Side-chain replacements in a minibinder for a Sulfitobacter DUF4189 protein

The starting design was a 69-residue minibinder, two helices and an acidic tail, set against a DUF4189 domain-containing protein from Sulfitobacter. Every structure and outcome here was computed, and none was measured in an assay.

Target sequence: MRLSRMSFVFLCAAVFAGPAISEVKTFGNAVNMAKVPGVELTTGQRKALKNYSRKKAYFGAFYVVPGTDNFFWTRNFHNLDTAKAAAKKGCEIVSEGKTCKLYALLYPKGTDPNATQLGGLSQRTAKEFNTRYPKRQKNGKFGAFAINGANGYGVSFGWPNAAEANEAAKAYCNAQSARDLASLGIEGRKWAQSKGLDKCRVIDTHSPD

Starting binder: MSDRLKLAKKDLKLTFKIFLKDFDKAAKKLDFDELMKNRAKIFAEAMKKAAKELGVDVDDFDGPDDEDF

In silico complex, binder last:
Amino acid sequence: MRLSRMSFVFLCAAVFAGPAISEVKTFGNAVNMAKVPGVELTTGQRKALKNYSRKKAYFGAFYVVPGTDNFFWTRNFHNLDTAKAAAKKGCEIVSEGKTCKLYALLYPKGTDPNATQLGGLSQRTAKEFNTRYPKRQKNGKFGAFAINGANGYGVSFGWPNAAEANEAAKAYCNAQSARDLASLGIEGRKWAQSKGLDKCRVIDTHSPD
Amino acid sequence: MSDRLKLAKKDLKLTFKIFLKDFDKAAKKLDFDELMKNRAKIFAEAMKKAAKELGVDVDDFDGPDDEDF
């Protein structure tokens, strides 16, 4: 008998149906920068781009107001379109509403930066998910991993059950999300909240089996 | 909710309060690039202060590295 409400069956059956392989998408360690031709940078913006380029990490975007020293950038976002939207919004806020132009993108090697819905785990988050998260788990204990729509993540280790591990990972992710979005200022944080970008969800639960 | 989970949430709430105060103070002194370089450090120090005020050890929560934002 099929239930129209999938709250119980979805929790069990969807996991068994195989979306688990595709639920946590990672892209590896190689990052590309694409630059937009025909946009002239000021001396202040060139310095900012040099600093940004020293630590490339997908997903990110670099926005400028041409002819000024105004800029804003993002990196380690989980989704390219969201990284662009947040960098544009930050640029508009710091420039008091001037028109900002995209100058550069950070995206994984082997992907198309023009694709819609390009996203998964950011470079930082994938590193944590694939290395420290599995390595830090404690024998006989639970853990969890949570992300938001921006660049936030949270991990938990050493919990007595899955429910508490999940709640802890979300709490850590919420705190990190608050820290990471602080750079957008009060107006930018309200914008991010209106888009649900600060909402953390568990993407993996570690059981001690 | 276990006492451990209640404490973790209380520690994080205090950490965030301390972080915003210290971040806003740093934002008055530093340019954007330097502020972003220090953001992770300011958060890590806020976590240490919060843990000390609550009388707990800094636990397994790992903050983001210096490459964040």

The binder's first helix ran along the target helix spanning E164 to S183. Its second helix reached the target's aromatic strand residues F71, F72 and W73, while its tail formed salt bridges with target R132 and R136. Each variant was compared with the baseline, the best design up to that point.

1. The first variant combined A8V and D33I. Binder A8 had only grazed target Y172, and D33 had hydrogen-bonded to target N51. The pair came out far ahead in the prediction and entered the baseline. V8 packed against target W159 and Y172, and I33 against F71. Both branched, nonpolar side chains probably helped cover aromatic surface, though their shares could not be separated.

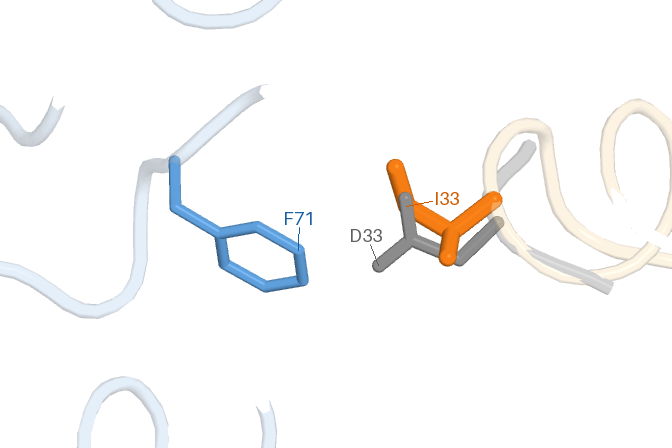
D33I beside target F71, with the old side chain gray, the new one orange and target residues blue. Each close-up shows one of several predicted models, with close polar atoms joined by dashes; the text goes by what most predictions agree on, which may be fewer bonds.

2. R4K was paired with R39L. Binder R4 had lain against target W159 and hydrogen-bonded to the backbone of F157 and G158, while binder R39 had formed a salt bridge with target D180, close to the like-charged R179. Predicted affinity was much lower, and the binder could not be placed reliably. Lysine may have failed to reproduce arginine's hydrogen bonds, and leucine could form no salt bridge.

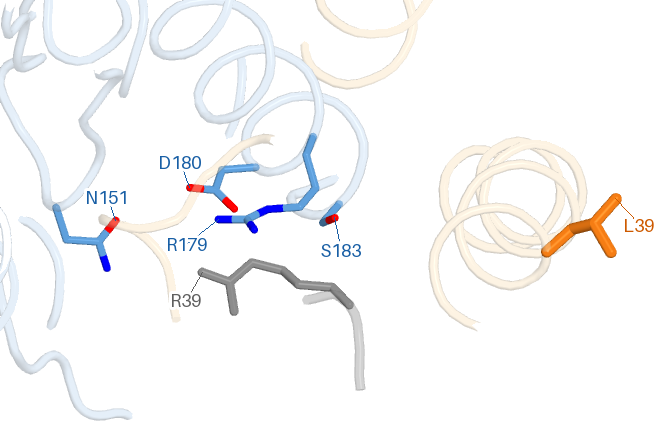
R39L near target R179, D180 and S183.

3. F19D and P64R replaced a ring that had rested on target R179 and a tail proline that had touched target Y153 and Q176. They were predicted to destabilize the complex severely, and no dependable arrangement emerged. Aspartate could in principle pair with arginine, but the ring's cover of the R179 side chain may have mattered more. Losing proline may also have loosened the tail.

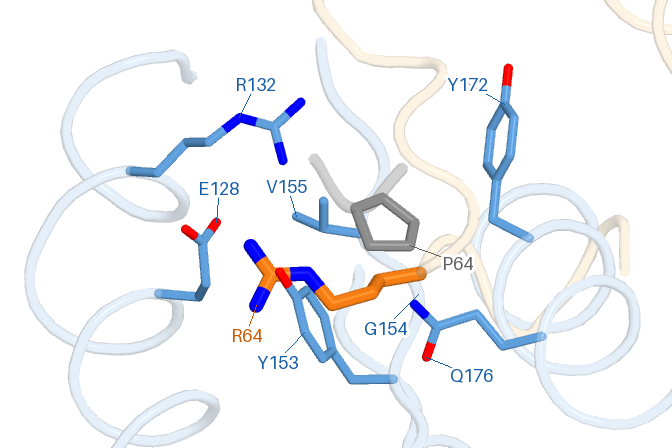
P64R among target R132, Y153, Y172 and Q176.

4. Next came F19L, D62N and D68M. Binder F19 had contacted target R179, D62 had lain against target V155 and Y172, and D68 had just reached target R75. The variant came out far behind in the prediction. The binder shifted: L19 still met R179, N62 only brushed target Y153, and M68 settled against target F72, F77 and L184. The new tail contacts apparently did not offset the losses, which included packing by binder F16, F43 and P64.

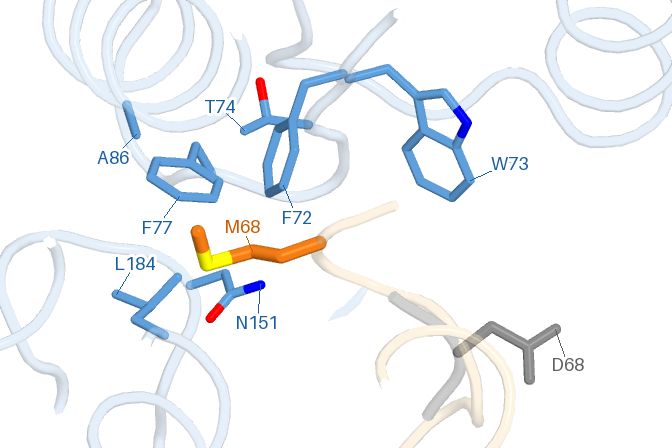
D68M with target F72, F77 and L184.

5. L5N and F43D put a polar group on each helix. Binder L5 had nestled among target W159, E167 and A168, and F43 had covered target A175 and R179. The replacements were predicted to weaken binding greatly, leaving the binder's position uncertain. Either could have removed useful nonpolar packing while adding a group that is costly to take out of water.

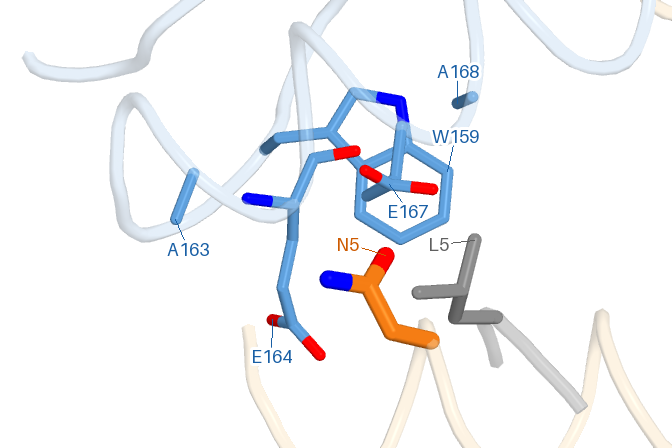
L5N beside target W159, E167 and A168.

6. L5E changed the same leucine beside target W159, and M36V shortened a side chain that had leaned on target S183. Predicted affinity was again far lower. No trustworthy placement was found, but a likely difficulty was the new negative charge near target E164 and E167. Valine, which is less suited to helices than methionine, may have added to the cost.

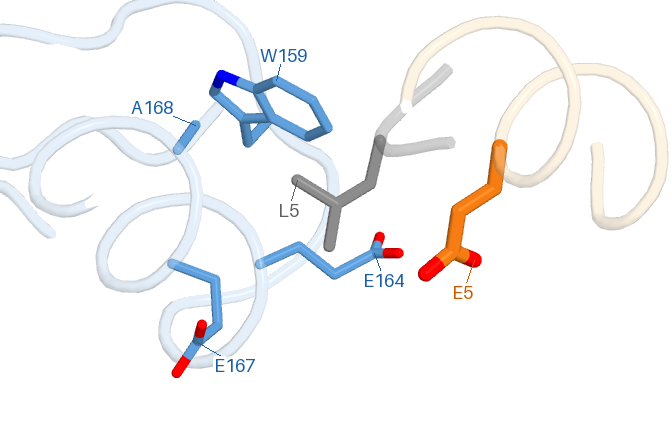
L5E near target W159, E164 and E167.

7. This variant carried F23W, A40E and D62S. Binder F23 had touched target S183, A40 had skimmed target R179, and D62 had met target V155 and Y172. The prediction was essentially unchanged, so the baseline stayed. W23 kept the S183 contact, E40 formed salt bridges with target R124 and R179, and S62 made a backbone hydrogen bond with target Y153. Binder F32 and P64 each lost some packing, so gains and losses may have cancelled.

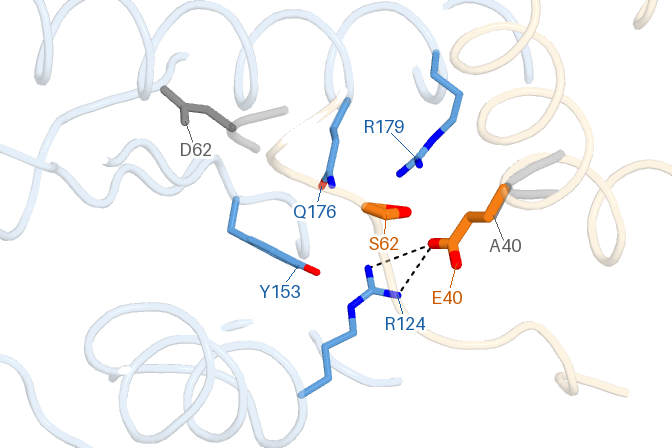
D62S and A40E with target R124, Y153, Q176 and R179.

8. R4I and I33K altered opposite ends of the interface, where binder R4 had held the target's F157 to W159 strand and I33 had covered target F71. Together they were predicted to destabilize the complex sharply, and its geometry was unresolved. Isoleucine's side chain could not donate arginine's hydrogen bonds, and lysine brought charge to a nonpolar contact. Either might explain the result.

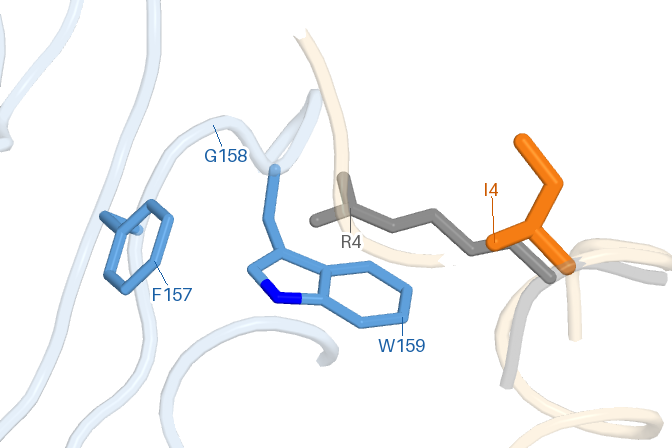
R4I at target F157, G158 and W159.

9. L12S, R39K and F69E were made together. Binder L12 had sat on target A171, Y172 and A175, R39 had paired with target D180, and F69 had lain against target F72 and W73. This combination fell far behind in the prediction, with no credible bound position. Losing two hydrophobic side chains was a plausible cause, so little could be learned about the milder R39K.

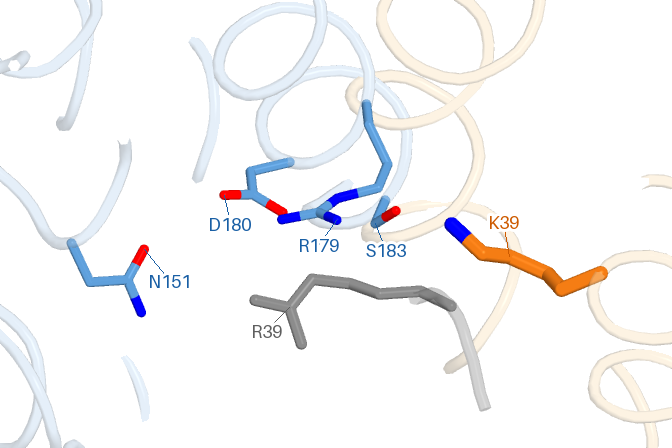
R39K beside target R179, D180 and S183.

10. S2H accompanied K37S. Binder S2 had hydrogen-bonded to target E164 through both backbone and side chain, whereas K37 had scarcely reached target N51. Binding was predicted to be much weaker, and the binder's placement was doubtful. The earlier contacts made S2H the likelier cause, since a small hydroxyl may fit where a ring cannot, but neither replacement was tested alone.

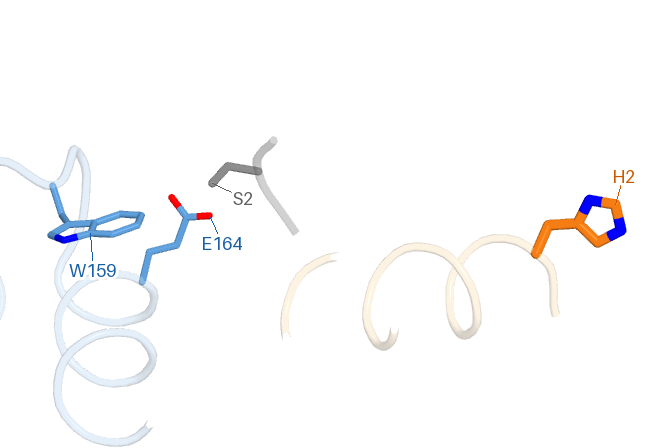
S2H near target W159 and E164.

11. S2W and P64I enlarged the serine bonded to target E164 and replaced the proline against target Y153 and Q176. Predicted affinity dropped steeply, and no reliable structure showed why. Both positions had appeared in earlier losing combinations, consistent with a preference for a small polar residue at the helix start and a rigid one in the tail.

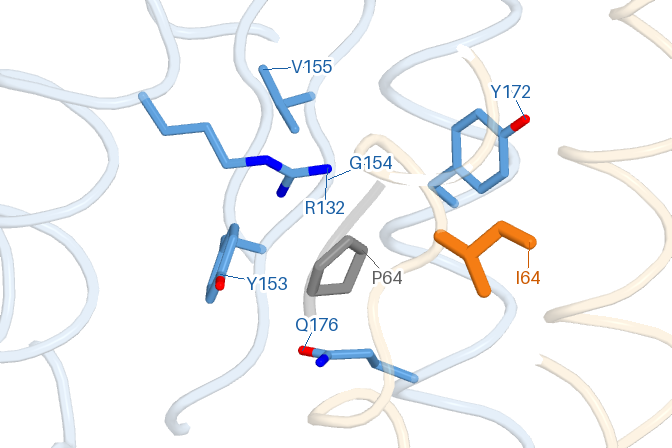
P64I among target Y153, V155, Y172 and Q176.

12. L5G removed the side chain lying on target W159, E167 and A168, and F19H changed the ring over target R179. The variant came out far behind in the prediction and had no well-defined position on the target. Glycine probably left a gap and made the helix more flexible, while histidine offered a smaller, more polar face.

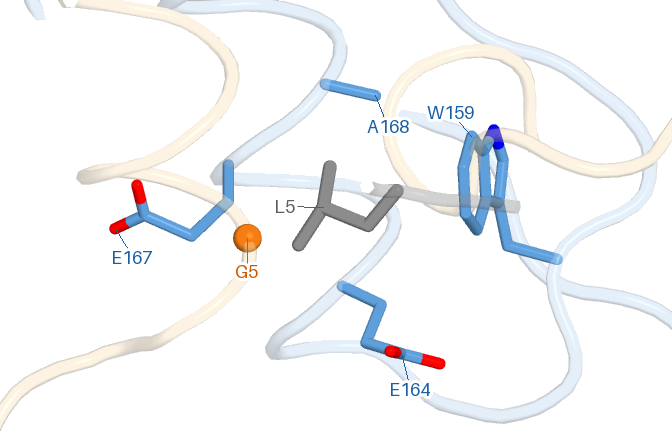
L5G beside target W159, E164, E167 and A168.

13. F16A and M36N shortened two side chains, the first having packed against target A178 and A182 and the second against target S183. They were predicted to strengthen binding, and both were carried forward. A16 hardly touched A178, and N36 hydrogen-bonded to S183. Binder L20 now reached A178 and F19 reached A182, although binder R39 lost its salt bridge. Removing a bulky ring opposite small alanines may have let its neighbours settle closer.

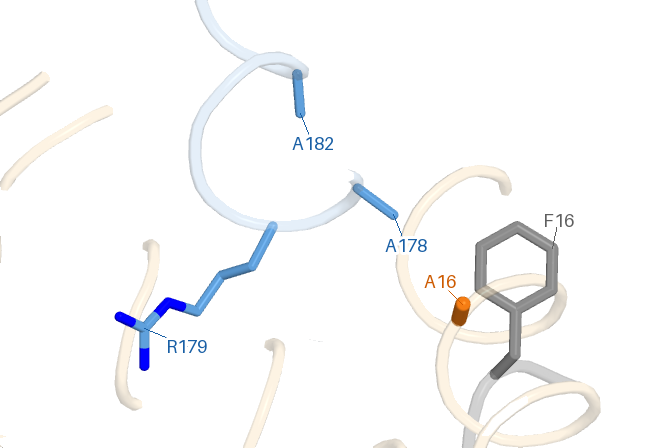
F16A facing target A178, R179 and A182.

14. M1E changed a residue at the fringe of target E164, and N36M restored methionine where asparagine had bonded to target S183. Predicted affinity stayed about level, and neither replacement was kept. E1 remained marginal, and M36 packed against S183. The hydrogen bond thus seemed dispensable, pointing to F16A as the likelier source of the preceding gain.

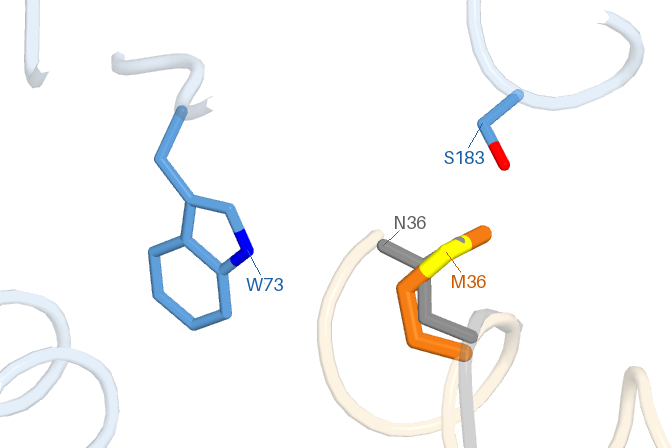
N36M near target W73 and S183.

15. M1E and N36M were tried again, at the same sites by target E164 and S183, now with D11F. Binder D11 had made no lasting target contact. The trio was predicted to stabilize the complex and became part of the baseline. E1 and M36 behaved as before, and F11 also lacked a steady partner, although binder F43 regained target A175 and binder D62 engaged target Y172. Comparison with variant 14 singled out D11F, but its own contacts did not explain the gain. An indirect effect on the binder's fold was possible.

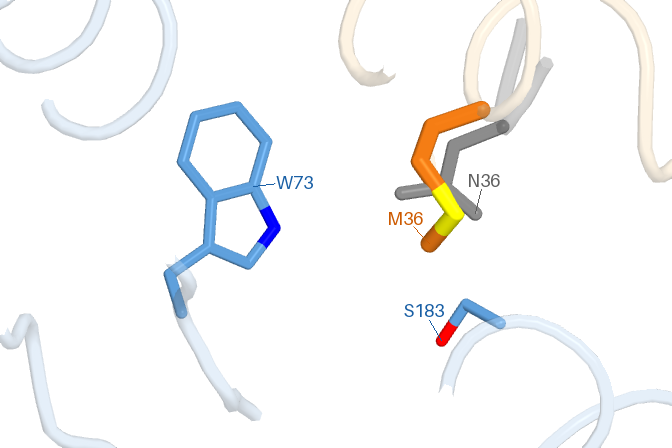
N36M with target W73 and S183.

16. F19K was combined with F69Q. Binder F19 had covered target R179 and A182, and F69 had made a backbone hydrogen bond to target R75. The pair was predicted to weaken binding greatly and was discarded. K19 still touched R179 but no longer A182, and Q69 had no persistent contact. A positive charge beside R179 and a released tail end were both plausible causes.

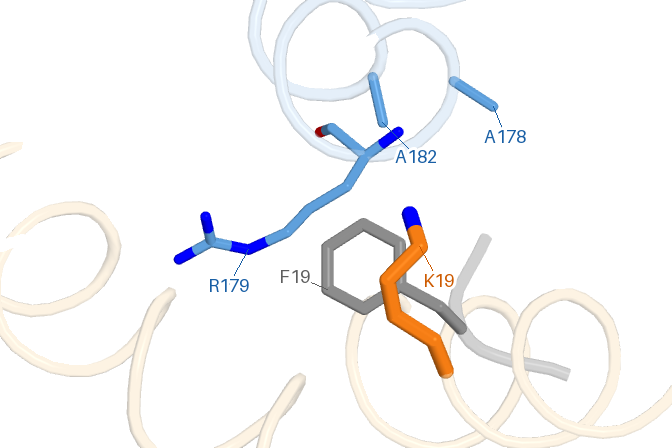
F19K facing target A178, R179 and A182.

The best design was variant 15, which came out far ahead of the start in the prediction and had a confidently modelled interface. It carried M1E, A8V, D11F, F16A and D33I.

Final binder: ESDRLKLVKKFLKLTAKIFLKDFDKAAKKLDFIELMKNRAKIFAEAMKKAAKELGVDVDDFDGPDDEDF

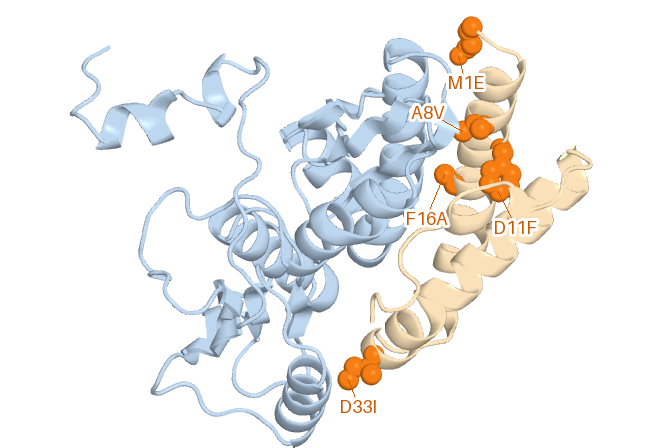
The final complex, with the target pale blue, the binder pale orange and side chains that differ from the start as orange spheres.

For this target, the predictions favored a nonpolar stripe along the binder's first helix: L5, V8 and L12 over target W159, A168, Y172 and A175, followed by F19, L20 and F23 over target A178 to S183. Within that stripe, a small residue seemed preferable at position 16. On the second helix they favored hydrophobic F32 and I33 against the target's aromatic strand, and F43 over target A175 and R179. Polar anchors completed the site, with binder S2 bonded to target E164, R4 to the target's strand backbone, and the acidic tail to target arginines.

Binder position 36 accepted methionine or asparagine, and position 23 tolerated tryptophan, while the variant adding salt bridges from position 40 brought no net gain. The predictions disfavored combinations that made positions 5, 12, 33, 43 or 69 polar, or that replaced S2, R4, F19, R39 or P64, even with lysine for arginine or leucine for phenylalanine. Because those replacements always came in groups, the case against any single one remained an inference.